Target, A-type ATP synthase subunit E from Archaea: MNGVDKIIERIKKESGAKVKEIMDNANNEAENIRKRNEKETGKMIEKIRQAYENDAETVKNTILSGAKIESKRIQLQVREDIINECFIRAEKNLANMDGGVYEKFLDRIIREGVDVVGENTVMRCAEKDITVVKKIASSLNAGIDKNFLNTTRGVIIESKDGKIRVDNTFDGILSRNKESVRKEVAEILFGE
Binder, a 64-residue minibinder, starting design: MSEIREKLMSINPETIEKAAEYVLLLFLSGDFGGKLSKEVAEALEEMISNRKEFRENFREVFDL

Computed backbone of the complex, before any changes:
């Protein structure tokens, strides 16, 4: 009677201990899974956050770099336009010149051109200059081409056979000195 | 951008005109990169004396 009751109670106690052990093991596994998932989720969130921060920084730097490049392009274009305006105004001022200084200049560039071309020389000039150029050409035994220069002043000096040509117009002289004049004007206006 | 160009050219017309006079005097004198004649040297001095305002306005437009 007491022996049978003791056996039953031992079986119940051993069964209850096994149930508790199974439940404790299951709860520990569930807790470990939850902790691992929290850690993995935290790592994933941090990777996503860092990727967004890196992307945002890249976009910011790209926009800033593009703005700097465009600002520099515009600045360089404006500098070029101002220098070209200086050349345009210089030619416009030349177009309105009269008097002895310009006549001495014409004499110089004609003689220089004739020295290069040599015999059988013909020259073209602007209509405004024809009287002065005829006088100089006559003293050098050079001919006059009746086709006037329309857009520039100075002279074009050429052999009659067309093999030798000297362009001593404003455009011709400045084109040959273009880099030097542009550099000097740019340095004076914009450089230090 | 055309607007910025026009504003700069209109703000300092005196400096641009003096630079144009310098180019014309170089042309007439033949002093391209050489020893300057008296007239070219005087035009250069005027350009230098007037360039400060031009440079400041140019820098201000471009935040330099």
């Amino acid at each position: 009677m007491n022996g049978v009751d003791k056996i039953i109670e031992r079986i119940k106690k051993e069964s209850g201990a096994k149930v508790k052990e199974i439940m404790d093991n299951a709860n520990n596994e569930a807790e470990n899974i939850r902790k691992r998932n929290e850690k993995e989720t935290g790592k994933m969130i941090e990777k996503i956050r860092q990727a967004y921060e890196n992307d945002a920084e890249t976009v910011k730097n790209t926009i800033l770099s593009g703005a700097k490049i465009e600002s520099k392009r515009i600045q360089l274009q404006v500098r070029e336009d101002i220098i070209n305006e200086c050349f345009i105004r210089a030619e416009k001022n030349l177009a309105n010149m009269d008097g002895g200084v310009y006549e001495k200049f014409l004499d110089r560039i004609i003689r220089e051109g004739v020295d290069v071309v040599g015999e059988n020389t013909v020259m073209r000039c602007a209509e405004k200059d024809i009287t002065v150029v005829k006088k100089i050409a006559s003293s050098l035994n050079a001919g006059i081409d009746k086709n006037f220069l329309n857009t520039t002043r100075g002279v074009i000096i050429e052999s009659k056979d067309g093999k030798i040509r000297v362009d001593n117009t404003f455009d011709g002289i400045l084109s040959r000195n273009k880099e030097s004049v542009r550099k000097e004007v740019a340095e004076i206006l914009f450089g230090e | 951008m055309s607007e910025i160009r026009e504003k700069l050219m209109s703000i300092n017309p005196e400096t641009i005109e003096k630079a144009a006079e310098y180019v014309l005097l170089l042309f007439l004198s033949g002093d391209f990169g050489g020893k300057l004649s008296k007239e070219v040297a005087e035009a250069l001095e005027e350009m230098i004396s007037n360039r400060k305002e031009f440079r400041e306005n140019f820098r201000e437009v471009f935040d330099l």

The target is a subunit of the stalk that braces a rotary ATP synthase. The binder sits on several of its helical stretches: one running from about Ile74 to Leu94, one around Phe105 to Glu112, and two near the end of the chain, around Phe170 to Asn177 and Val181 to Phe190. The surface is mixed. Ile82, Phe87, Leu94, Phe105, Ile173, Ile188 and Phe190 offer greasy patches, while Asp81, Glu85, Arg89, Arg108, Arg176 and Glu184 put charges among them. The binder answers with three helices, helix 2 lying across the middle of the site.

Every structure and every effect on binding described here comes from a prediction model scoring the interface; nothing was measured.

Variant 1: position 22

The mutation is phenylalanine in place of Tyr22, on helix 2 of the binder. Tyr22 hydrogen-bonds to the target's Glu184 and rests against Glu184 and Ile188. The mutation is predicted to be deleterious, so the starting design remains the running best. The model does not place Phe22 with confidence, and the hydrogen bond is gone. The likely reason is that phenylalanine has no hydroxyl to offer the charged Glu184.

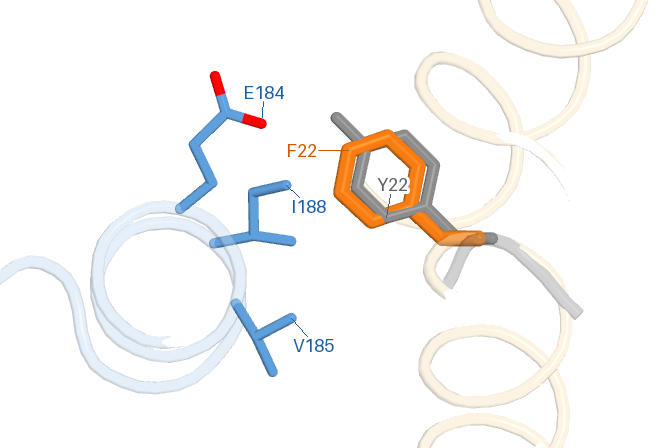
Phenylalanine in place of Tyr22, near target residues Glu184, Val185 and Ile188, with the old side chain gray, the new one orange and the target blue. Dashes in these pictures mark polar contacts in a single prediction; the text counts only contacts that most of the models share.

Variant 2: position 47

Here phenylalanine takes the place of Met47 on helix 3. The methionine touches one target residue, Ile188. By the score this variant is superior, and it becomes the running best. Phe47 reaches Val185, Ile188 and Leu189, probably because a larger nonpolar side chain covers more of this greasy patch. Arg51 of the binder also comes to lie against Ile188.

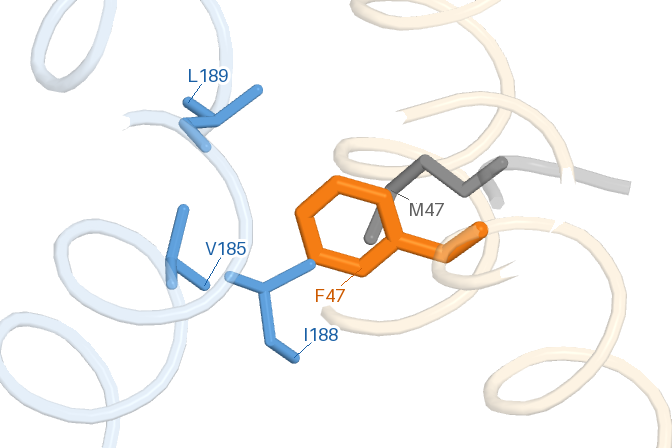
Phenylalanine in place of Met47, near target residues Val185, Ile188 and Leu189.

Variant 3: position 5

The mutation is lysine in place of Arg5, on helix 1. In the running best, Arg5 makes no steady contact with the target. The variant is predicted to bind more weakly and is not carried forward. Lys5 does settle against the target's Asp81, while the binder's Phe58 loses its contact with Ile82. A new contact beside an opposite charge would not suggest a loss, so the contacts leave this result largely unexplained.

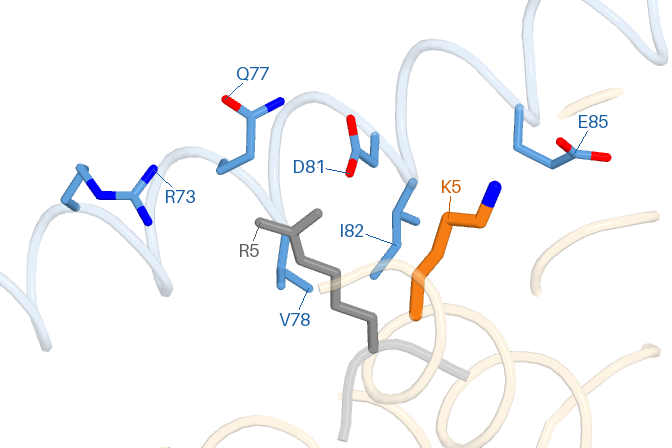
Lysine in place of Arg5, near target residues Arg73, Gln77, Val78, Asp81, Ile82 and Glu85.

Variant 4: position 8

Phenylalanine replaces Leu8, also on helix 1. The leucine only grazes the target's Val78 and Ile82. The modelled interaction gets much weaker, and the running best stands. Phe8 makes a firmer contact with Ile82, and Arg5, Ala19 and Tyr22 each pick up a contact too. The contact list therefore does not account for the loss; the ring's extra bulk may cost something it does not show.

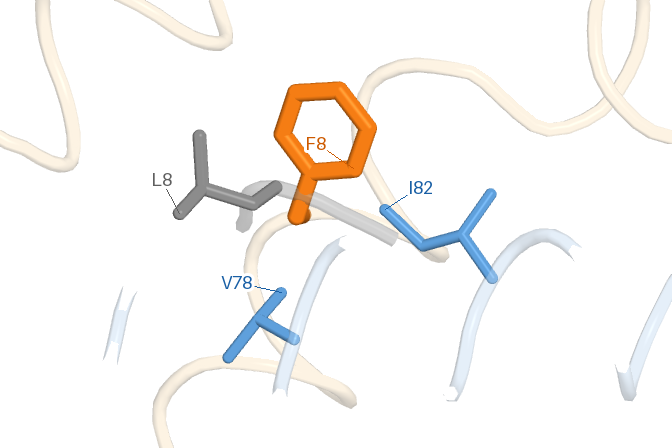
Phenylalanine in place of Leu8, near target residues Val78 and Ile82.

Variant 5: positions 24 and 27

Two mutations come together on helix 2: isoleucine in place of Leu24 and serine in place of Phe27. Leu24 lies against the target's Asn93, Leu94 and Met97. Phe27 covers Phe170 and Leu174, and its backbone hydrogen-bonds to Arg108. The pair is predicted to be beneficial and becomes the running best. Ile24 now touches Ala90 and Leu94, while Ser27 keeps only a backbone hydrogen bond, to Asn177. Nearby, Ile16 gains Cys86 and Glu17 gains a hydrogen bond to Asn93. Position 27 itself loses nonpolar contact, so the gain may come from how the rest of the helix settles. Neither mutation can be credited alone.

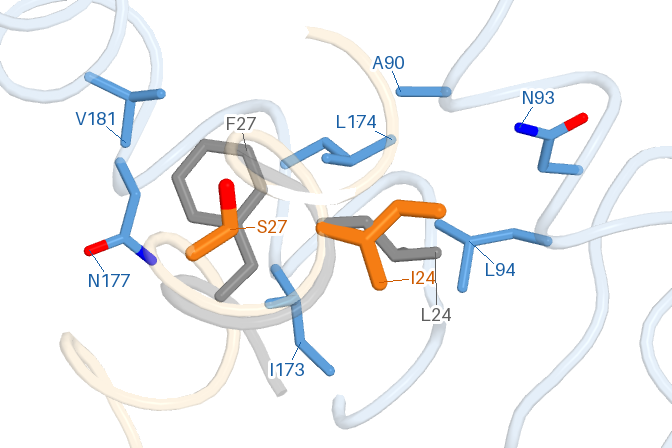
Isoleucine in place of Leu24 and serine in place of Phe27, near target residues Ala90, Asn93, Leu94, Ile173, Leu174, Asn177 and Val181.

Variant 6: positions 36 and 64

Methionine replaces Leu36 on helix 3, and lysine replaces Leu64 in the tail. Both leucines sit at the edge of the interface, Leu36 brushing the target's Phe105 and Arg108, Leu64 brushing Gln75. The pair is strongly deleterious by prediction and is dropped. Met36 retains only a light touch on Arg108, and Lys64 has no steady contact. Swapping a nonpolar side chain for a charged one at 64 may contribute, but such faint contacts hardly explain so large a loss, and the two mutations are not separated.

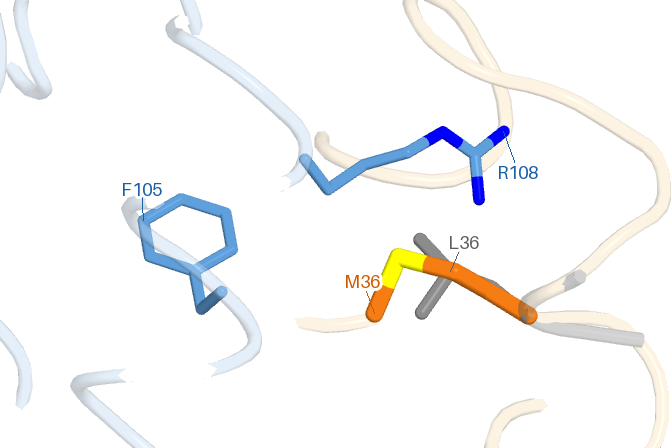
Methionine in place of Leu36, near target residues Phe105 and Arg108.

Variant 7: position 31

The mutation is threonine in place of Asp31, near the end of helix 2. Asp31 forms a salt bridge with the target's Arg176 and a hydrogen bond to Asn177. The variant is inferior by the score, and the running best is unchanged. Thr31 keeps a hydrogen bond to Asn177 and touches Ile173, but it carries no charge to pair with Arg176, which is the likely reason for the predicted loss. The whole pose also shifts, and Tyr22 loses its contacts with Glu184.

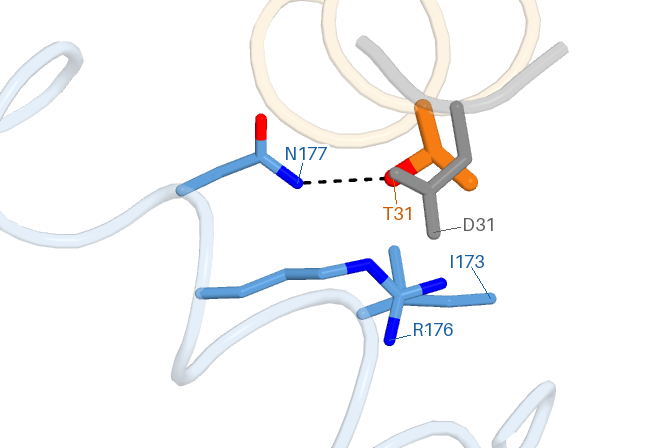
Threonine in place of Asp31, near target residues Ile173, Arg176 and Asn177.

Variant 8: position 58

Methionine is tried in place of Phe58, on helix 3. The phenylalanine lies against the target's Gln75, Arg79 and Phe190. A large predicted loss follows, and the variant is set aside. Met58 holds on to Phe190 alone. The likely reason is that methionine lacks the broad aromatic face that spans these three residues.

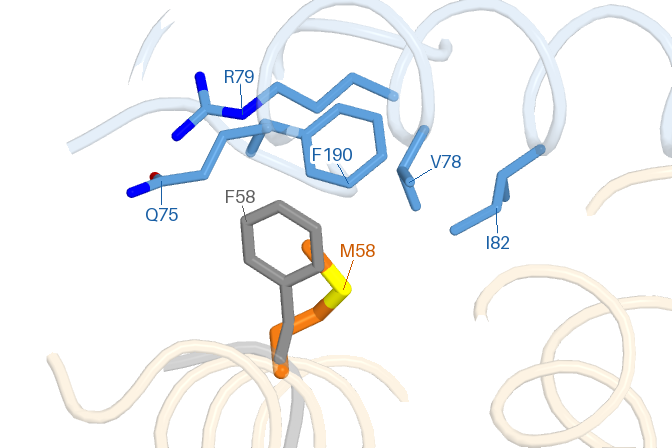
Methionine in place of Phe58, near target residues Gln75, Val78, Arg79, Ile82 and Phe190.

Variant 9: position 47 again

Tyrosine now stands in place of Phe47, the residue that covers Val185, Ile188 and Leu189. The modelled interaction becomes far weaker, and Phe47 stays in the running best. Tyr47 makes no steady contact with the target, and Tyr22 loses its hold on Glu184 as well. The added hydroxyl is probably unwelcome against a wholly nonpolar patch.

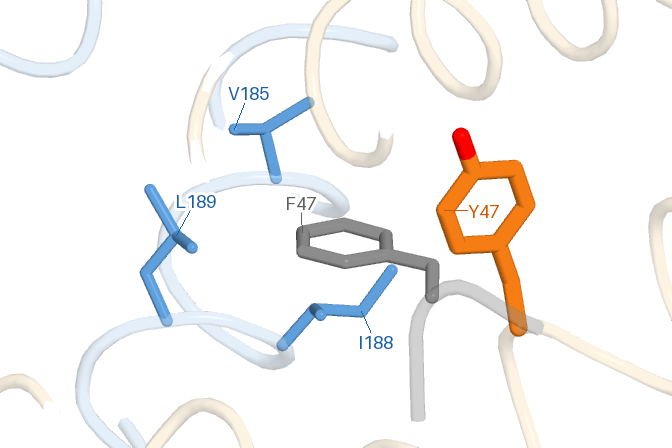
Tyrosine in place of Phe47, near target residues Val185, Ile188 and Leu189.

Variant 10: positions 28, 36 and 58

Three mutations arrive together: phenylalanine in place of Leu28, phenylalanine in place of Leu36 and tryptophan in place of Phe58. Leu28 touches the target's Phe105 and Ile173, Leu36 brushes Phe105 and Arg108, and Phe58 covers Gln75, Arg79 and Phe190. This variant is predicted to bind more tightly and becomes the running best. Phe28 spreads over Leu94, Phe105, Ile109, Phe170 and Ile173; Phe36 rests properly on Phe105 and Arg108; Trp58 adds Val78 and Ile82 to the old contacts. Larger aromatic surfaces plausibly explain the gain, though the share of each mutation is unknown.

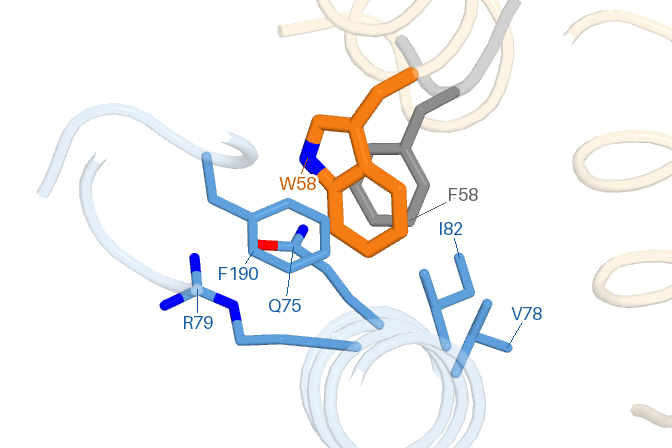
Tryptophan in place of Phe58, near target residues Gln75, Val78, Arg79, Ile82 and Phe190.

Variant 11: position 21

The mutation is asparagine in place of Glu21, on helix 2, where the glutamate has no steady contact with the target. The score rates the variant superior, and it is the new running best. Asn21 has no steady contact either. The only gain listed is Met1 against the target's Ile88, so the contacts do not explain the improvement.

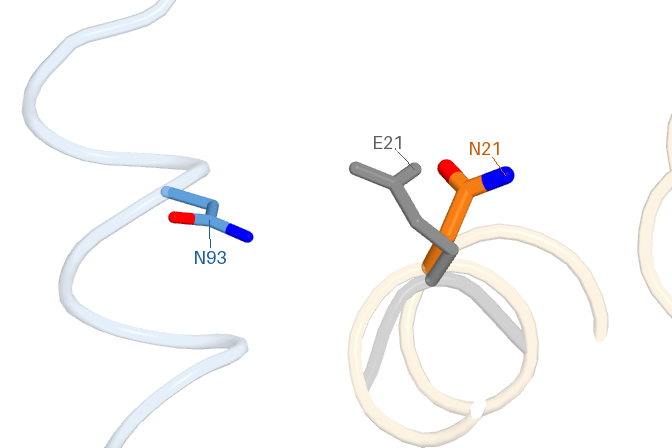
Asparagine in place of Glu21, near target residue Asn93.

Variant 12: positions 5, 31 and 47

Glutamine replaces Arg5, glutamate replaces Asp31 and tyrosine replaces Phe47. In the running best, Arg5 forms a salt bridge with the target's Glu85, though Lys92 is close by with a like charge. Asp31 pairs with Arg176, hydrogen-bonds to Asn177 and touches Ile173, while Phe47 covers its usual patch. The trio is predicted to be strongly deleterious and is rejected. Gln5 and Tyr47 have no steady contacts, whereas Glu31 reproduces all those of Asp31. Tyrosine at 47 was similarly costly by itself in an earlier background, so it is a likely contributor; the other two cannot be judged separately.

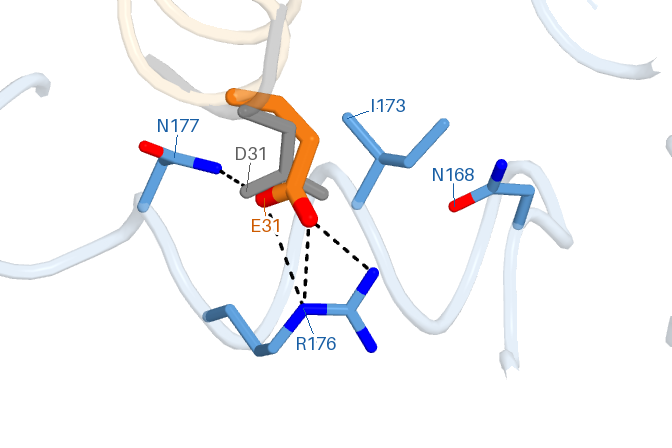
Glutamate in place of Asp31, near target residues Asn168, Ile173, Arg176 and Asn177.

Variant 13: positions 32 and 39

Tyrosine takes the place of Phe32 on helix 2, and glutamine that of Glu39 on helix 3. Phe32 lies against the target's Ile109, Glu112, Asn168 and Ile173; Glu39 touches Phe105 and forms a salt bridge with Arg108. Together they bring a predicted loss, and the running best holds. Tyr32 gains a hydrogen bond to Asn168 but gives up Ile173, and Gln39 only grazes Arg108. Losing the charge pair at 39 is a plausible cause, though the variant does not isolate it.

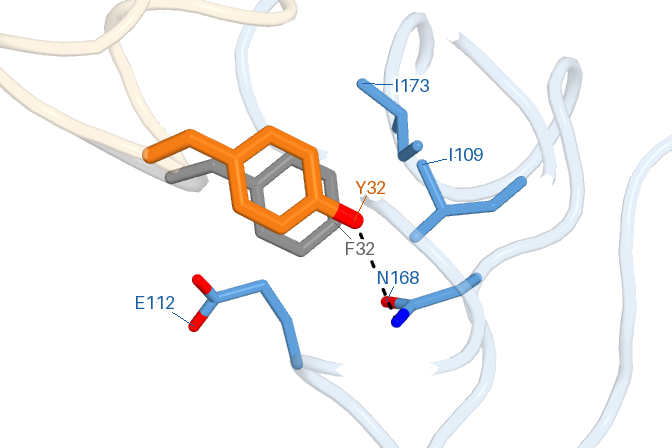
Tyrosine in place of Phe32, near target residues Ile109, Glu112, Asn168 and Ile173.

Variant 14: positions 47 and 55

Lysine replaces Phe47 and alanine replaces Arg55, both on helix 3. Phe47 covers Val185, Ile188 and Leu189, while the side chain of Arg55 hydrogen-bonds to the target's backbone at Ile188 and Gly191. The pair is far inferior by the score. Lys47 has no steady contact, and Ala55 barely reaches Ile188. A charged side chain suits the nonpolar patch poorly, and alanine cannot make the hydrogen bonds of arginine; either change may drive the loss.

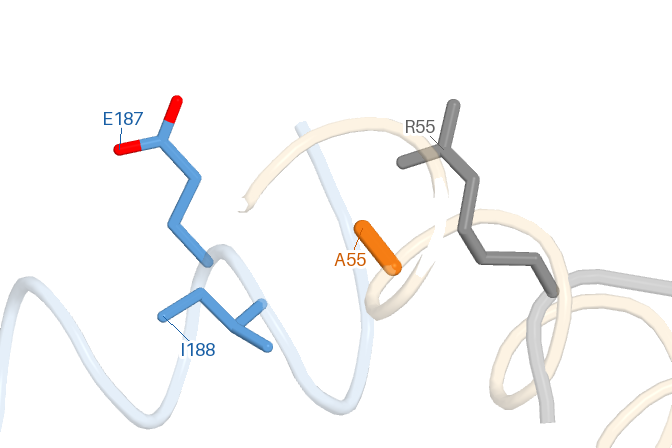
Alanine in place of Arg55, near target residues Glu187 and Ile188.

Variant 15: positions 47, 54 and 62

Histidine replaces both Phe47 and Phe62, and leucine replaces Phe54, all on helix 3. Besides the patch under Phe47, these phenylalanines cover Ile82, Leu189 and Phe190 (Phe54) and Val78 and Ile82 (Phe62). The modelled interaction weakens greatly, and the running best is kept. The pose shifts: His47 only grazes Asn96, while Leu54 and His62 have no steady contacts. Losing so much nonpolar aromatic surface at once probably explains the result, without showing which position matters most.

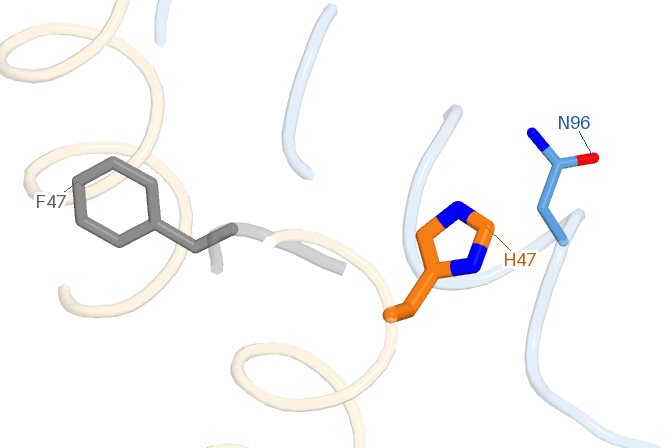
Histidine in place of Phe47, near target residue Asn96.

The final design

The overall best is the variant with asparagine at 21, which also carries Ile24, Ser27, Phe28, Phe36, Phe47 and Trp58. It is predicted to bind far more tightly than the starting design, and the model is confident of its interface.

Binder, final design: MSEIREKLMSINPETIEKAANYVILLSFSGDFGGKFSKEVAEALEEFISNRKEFRENWREVFDL

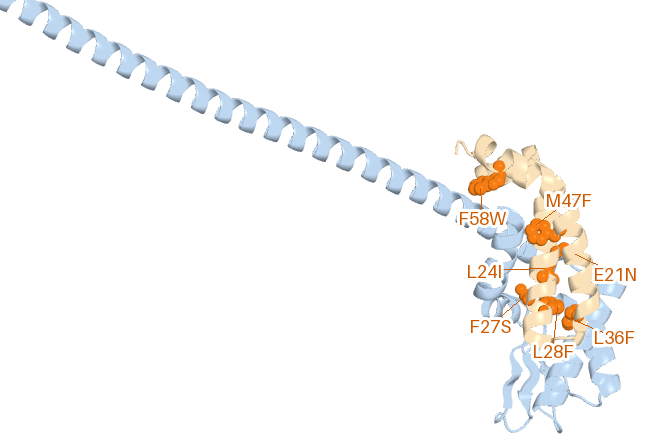
The whole final complex, with the target pale blue, the binder pale orange and the side chains that differ from the start shown as orange spheres.

What this target wants from a binder

The predictions favor a broad nonpolar, largely aromatic face on helix 3. Position 47 gives the clearest lesson: phenylalanine improves on methionine over Val185, Ile188 and Leu189, tyrosine alone is much worse, and the variants with lysine or histidine there also fail. Position 58 wants a large aromatic; methionine is costly, and tryptophan appears in a favorable combination. Phenylalanines at 54 and 62 look worth keeping, though they were only changed together with 47. Phenylalanines at 28 and 36 are promising around Phe105, again without separate proof.

Around that face, polar side chains should match their partners. The predictions favor an acid at 31 facing Arg176, with aspartate the safe choice, and tyrosine at 22 near Glu184, although the final model shows Tyr22 touching only Ile188. Glu39 opposite Arg108 and Arg55 at the target's backbone are sensible to keep, on less certain evidence.

What to avoid is polarity or charge at 47, and the assumption that more contact means better binding. Phenylalanine at 8 and lysine at 5 add contacts yet score worse, while asparagine at 21 helps without touching the target.